Engineer: The target is ribosomal protein L29 from a Terriglobia bacterium: MPKRHRHPLTKHLRIIRQSLTAIDRSLGRVVALTNRAVRGASADRGPQKRKLKLSPKRRAELKLQGQYMGYVRRLKPRQKAQVKALRMEKGVRAAIEIARRMAKA

The starting nanobody, numbered sequentially, is: QVQLVESGGGLVQPGGSLRLSCAASRSISDFLSVGWYRQAPGKERESVASHFIMDYINYADSVKGRFTISRDNAKNTVYLQMNSLKPEDTAVYYCTTKDPDDKGRSWGQGTQVTVSS

How does it sit?

Analyst: Every structure and binding outcome here is predicted, not measured. The binder's L32, F52, I53, M54 and Y56 cover a helical, largely hydrophobic target patch around L86 and I98. At its edges, the binder's D30 pairs with R78, N58 hydrogen-bonds to K90, and K98 and R105 pair with E89.

Engineer: The binder's M54 lies against the target's I98, R101 and M102, while K103 has no steady partner. How would affinity compare with M54→G/K103→R?

Analyst: Predicted affinity is higher, so this becomes the template, the design later rounds build on. G54 only grazes I98 and R101, but R103 forms a salt bridge with the target's E89, which may outweigh the lost packing.

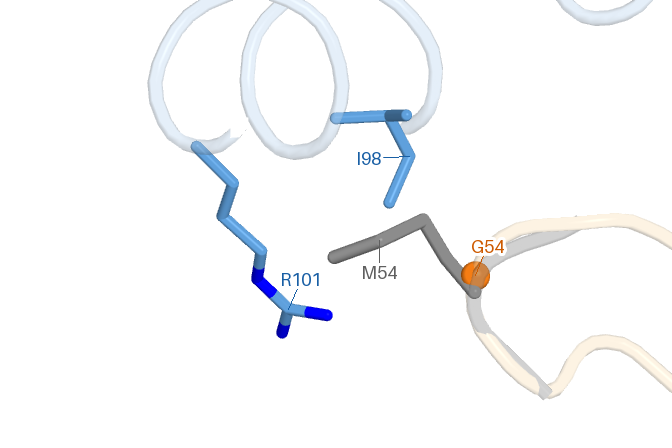
M54→G near the target's I98 and R101, with the old binder overlaid on the new pose (old side chain gray, new orange, target blue). In every panel, a dashed line is a polar contact in that particular model; the text goes by what most predictions agree on, which may be fewer bonds.

Engineer: Assume N58→R/D99→Q. N58 hydrogen-bonds to the target's K90, and D99 brushes R78. Does binding drop?

Analyst: Yes, it's predicted to drop sharply, with no reliable pose. Arginine beside K90 plausibly brings like charges together, though either mutation could be responsible.

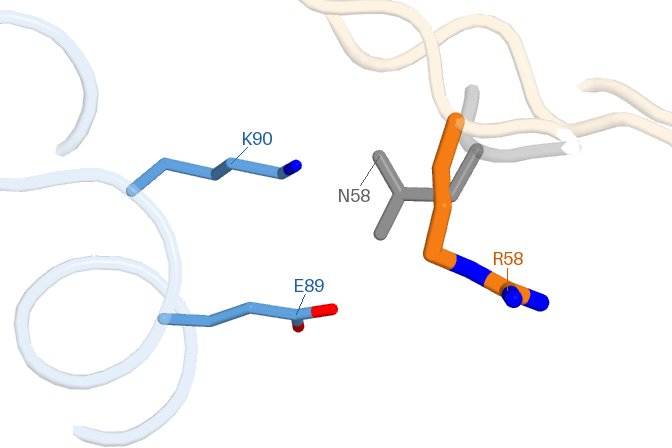
N58→R beside the target's E89 and K90.

Engineer: D30 makes backbone hydrogen bonds with the target's R78 and Q82. Y56 contacts L86, K90, A94 and I98 and hydrogen-bonds to E97. Does D30→E/Y56→D bind less or more avidly?

Analyst: About equally, by prediction, so the template stays. E30 keeps the Q82 bond, and D56 forms a salt bridge with K90, perhaps offsetting the missing ring.

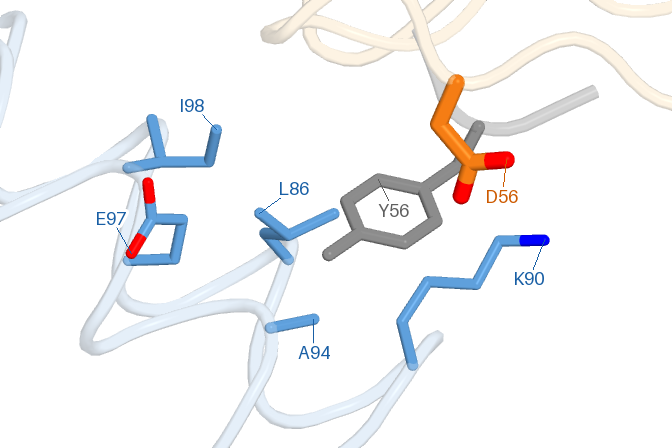
Y56→D among the target's L86, K90, A94, E97 and I98.

Engineer: L32 rests on the target's A85 and L86, and I53 on Q82 and L86. Would L32→V/I53→L tighten or loosen the grip?

Analyst: Loosen it, in the prediction, leaving the pose uncertain. Both stay hydrophobic, so side-chain length and branching probably matter here.

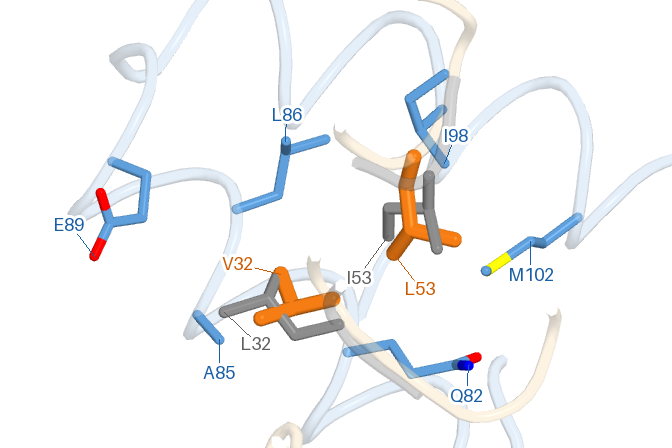
L32→V/I53→L facing the target's Q82, A85 and L86.

Engineer: Imagine D30→F/Y56→Q, replacing the aspartate by the target's R78 and Q82 and the ring over L86 and I98. How does affinity compare?

Analyst: Much lower predicted affinity, without a dependable pose. Glutamine offers neither tyrosine's ring nor aspartate's charge, and phenylalanine removes an acid near R78. Either could hurt.

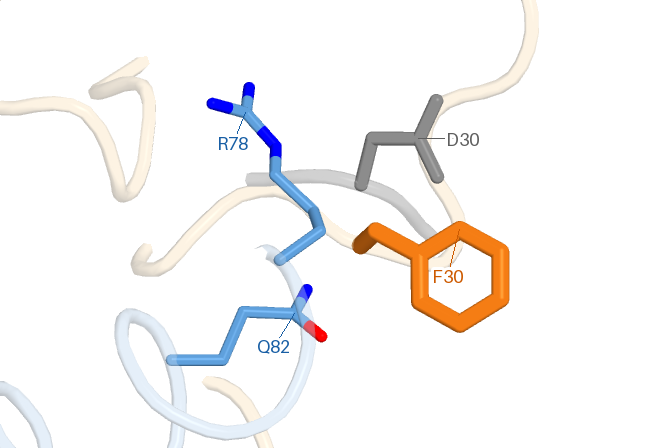
D30→F near the target's R78 and Q82, overlaid on the template's pose.

Engineer: P100 sits against the target's A81 and Q82, and R103 pairs with E89. Does P100→E/R103→I reduce binding?

Analyst: Yes, a drop is predicted, and the placement is doubtful. Isoleucine cannot keep the salt bridge, and glutamate may suit the nonpolar A81 poorly.

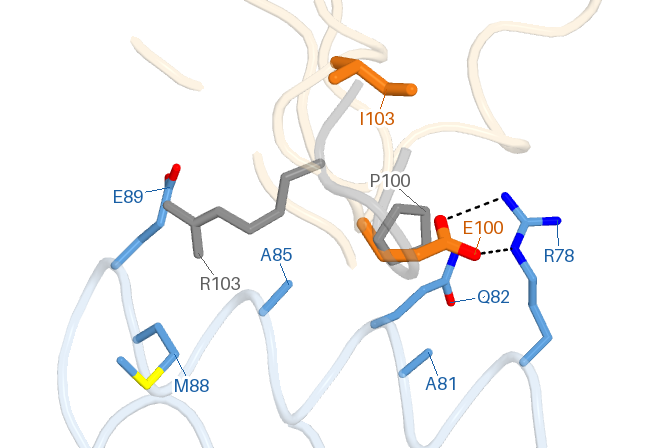
P100→E/R103→I near the target's A81, Q82 and E89.

Engineer: S29 has a backbone hydrogen bond with the target's Q82, and F52 lies across L86, E89 and K90. Is S29→K/F52→W less or more avid?

Analyst: Far less avid, as modelled, with no settled pose. Tryptophan may be too bulky, or lysine unwelcome near such a basic target.

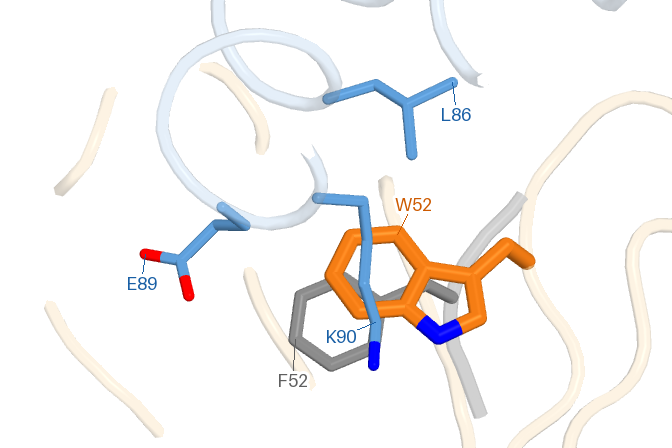
F52→W against the target's L86, E89 and K90.

Engineer: F52 and Y56 both touch the target's L86 and K90. What does F52→R/Y56→M do to the grip?

Analyst: It's expected to loosen greatly, and no convincing complex emerges. Losing both rings while placing a positive charge near K90 is a likely cause.

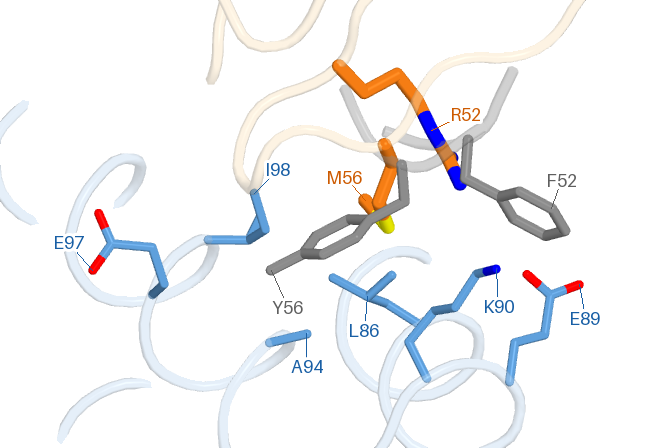
F52→R/Y56→M around the target's L86, K90 and I98.

Engineer: G54 skims the target's I98 and R101, and P100 contacts A81 and Q82. Where does G54→M/P100→V put affinity?

Analyst: Higher, by prediction, making this the template. M54 again covers I98, R101 and M102, with a backbone hydrogen bond to R101, while V100 keeps proline's partners. The pose shifts: the binder's CDR1 loop loses its hydrogen bonds to Q82, but I53 reaches I98, D55 bonds to R101 and R105 pairs with E89. Restored packing may help, though glycine also featured in an improvement, so methionine alone can't take the credit.

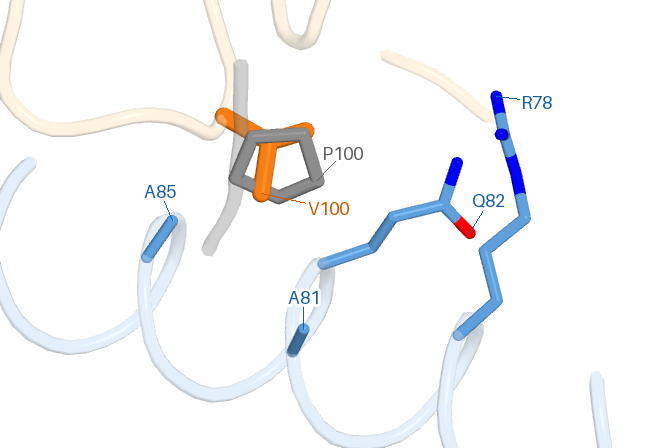
P100→V beside the target's R78, A81, Q82 and A85.

Engineer: Y56 now lies on the target's A94, E97 and I98, and R105 pairs with E89. Would binding fall with Y56→E/R105→Q?

Analyst: Yes, steeply in the prediction, with the pose unresolved. The R105 salt bridge is forfeited, and glutamate may clash electrostatically with E97, although an acid at 56 was tolerated in the earlier pose.

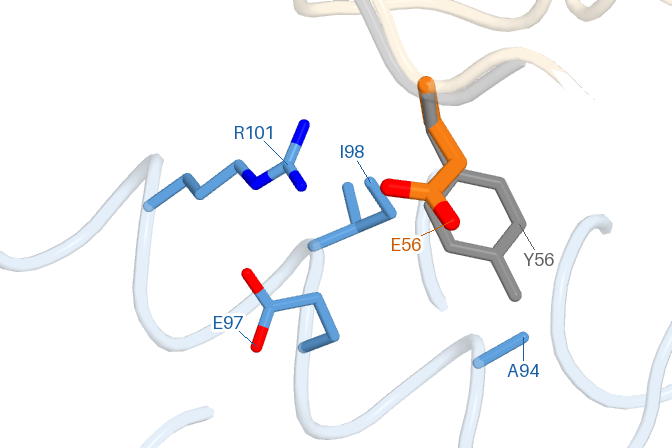
Y56→E near the target's A94, E97 and I98, overlaid on the template's pose.

Engineer: Is Y56→W/K98→E less or more avid? It replaces that same tyrosine and the binder's K98, which lightly touches the target's E89.

Analyst: Much less avid, as computed, with no trustworthy placement. E89 probably repels the new glutamate, and the larger ring may fit badly.

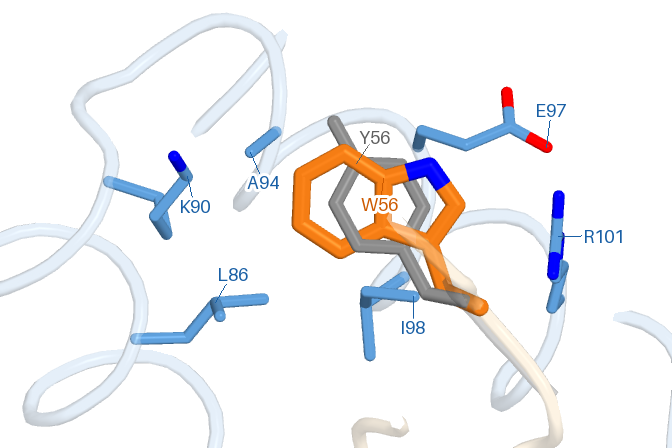
Y56→W among the target's K90, A94, E97 and I98.

Engineer: Would Y56→Q/R105→Y tighten or loosen the grip, given Y56's contact with the target's I98 and R105's with E89?

Analyst: Loosen it considerably, the prediction says, leaving no clear pose. Losing ring packing and a charge pair together could explain that.

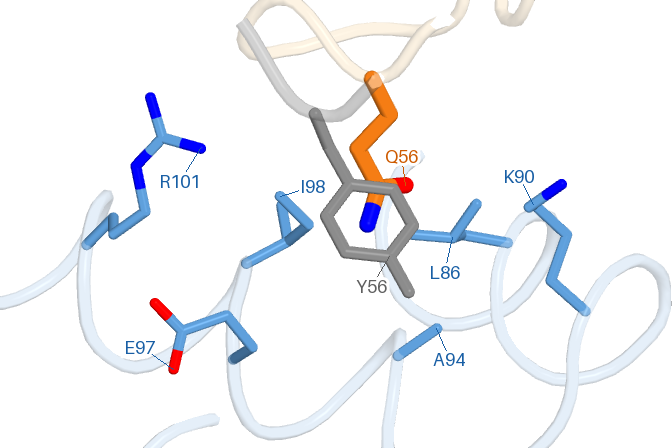
Y56→Q facing the target's A94, E97 and I98.

Engineer: D55 has a backbone hydrogen bond with the target's R101, and R105 still pairs with E89. How would D55→R/R105→S compare?

Analyst: Far lower expected affinity, and an unreliable pose. Arginine may be repelled by R101, while serine gives up the salt bridge.

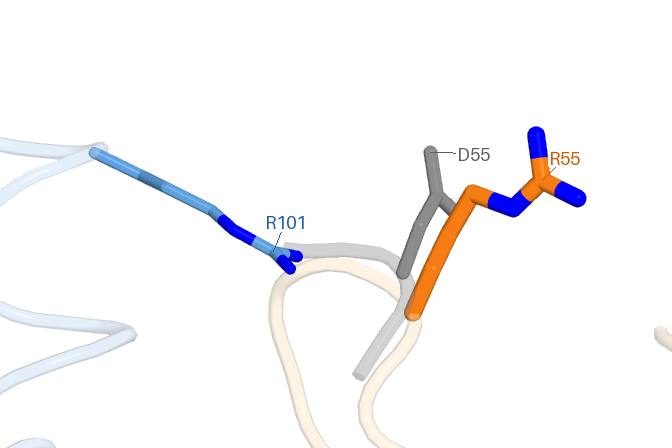
D55→R beside the target's R101.

Engineer: Suppose D30→H/F52→V. D30 now only brushes the target's R78, while F52 spans L86, E89 and K90. Does binding drop?

Analyst: Yes, a large drop is predicted, with the docking uncertain. Valine probably covers too little of L86, though histidine may contribute.

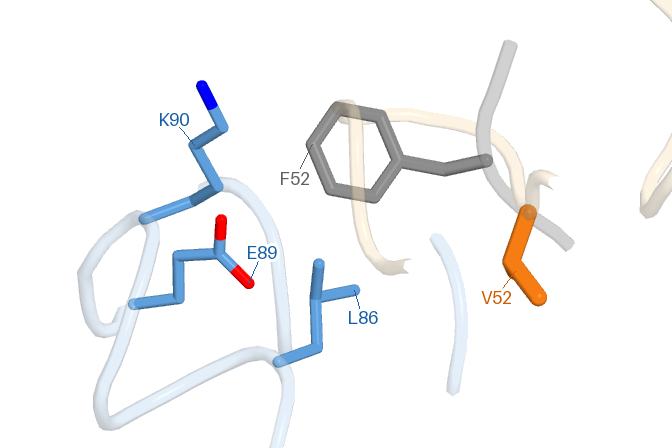
F52→V near the target's L86, E89 and K90.

Engineer: I53 contacts the target's Q82 and I98, and Y56 contacts A94, E97 and I98. Is I53→R/Y56→F less or more avid?

Analyst: Far less, as modelled, with no firm pose. Phenylalanine drops only a hydroxyl, so a charge forced against I98 is the likelier culprit, though that is untested alone.

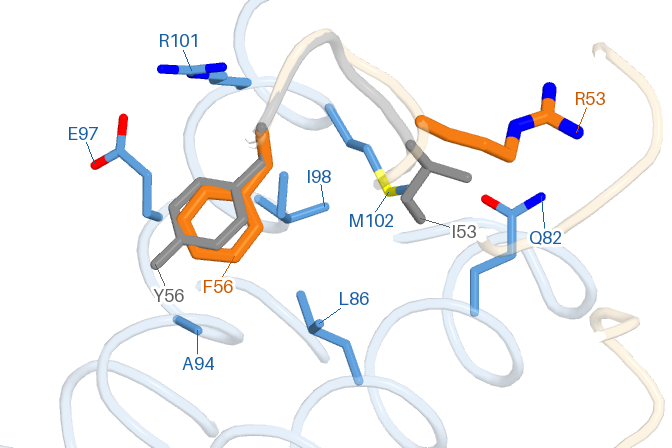
I53→R/Y56→F around the target's Q82, E97 and I98.

Engineer: N58 hydrogen-bonds to the target's K90, and G104 has no steady contact. Would N58→D/G104→R tighten or loosen the grip?

Analyst: Tighten it greatly, by prediction, so this becomes the template. D58 forms a salt bridge with K90, an appealing explanation since the variant with arginine there fared badly. R104 finds no steady partner, but an indirect effect is possible. Elsewhere, the binder's D30 bonds to R78, L32 reaches E89 and Y56 returns to K90, while the F52 and R105 contacts with E89 and the D55 bond to R101 disappear.

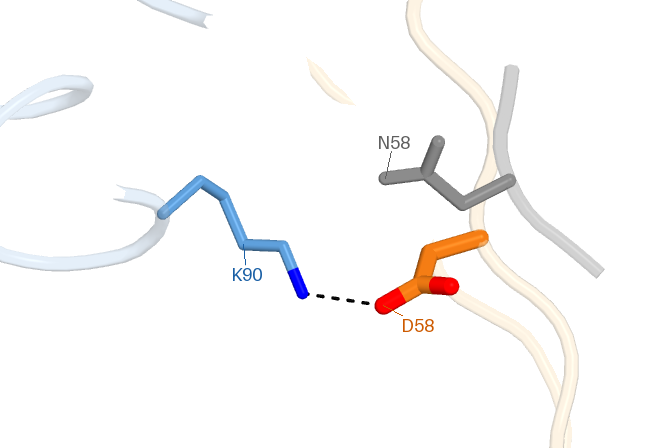
N58→D beside the target's K90.

Engineer: Which design is best overall?

Analyst: That one, carrying N58→D/P100→V/K103→R/G104→R. It has a confidently modelled interface and much stronger predicted binding than the start: QVQLVESGGGLVQPGGSLRLSCAASRSISDFLSVGWYRQAPGKERESVASHFIMDYIDYADSVKGRFTISRDNAKNTVYLQMNSLKPEDTAVYYCTTKDVDDRRRSWGQGTQVTVSS

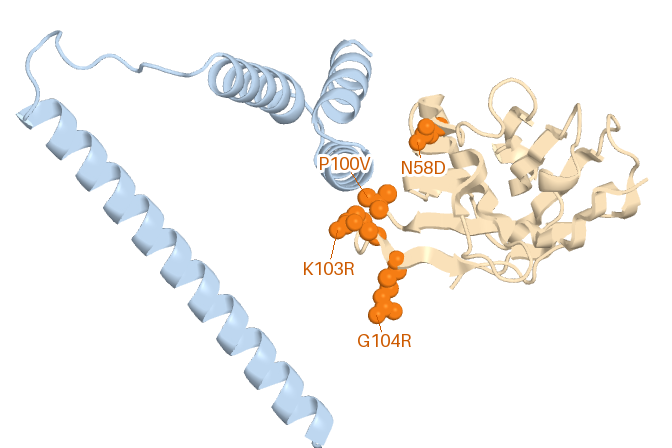
The final complex, with the target pale blue, the binder pale orange and side chains that differ from the start as orange spheres.

Engineer: What does this target want from a binder?

Analyst: The predictions favor a closely fitted hydrophobic center. The binder's L32 and F52 cover L86, while I53, M54 and Y56 gather around I98, and V100 rests by A81. Position 54 can accommodate glycine, and 56 accepted aspartate in one pairing.

Around that center, they favor complementary charges: the binder's D58 for the target's K90, D101 for R78, and K98 and R103 for E89.

They disfavor reshaping 32, 52 or 53, placing positive charges by the target's K90 or R101, and removing positive charges facing E89. Since the mutations all come in pairs, these individual preferences remain inferences.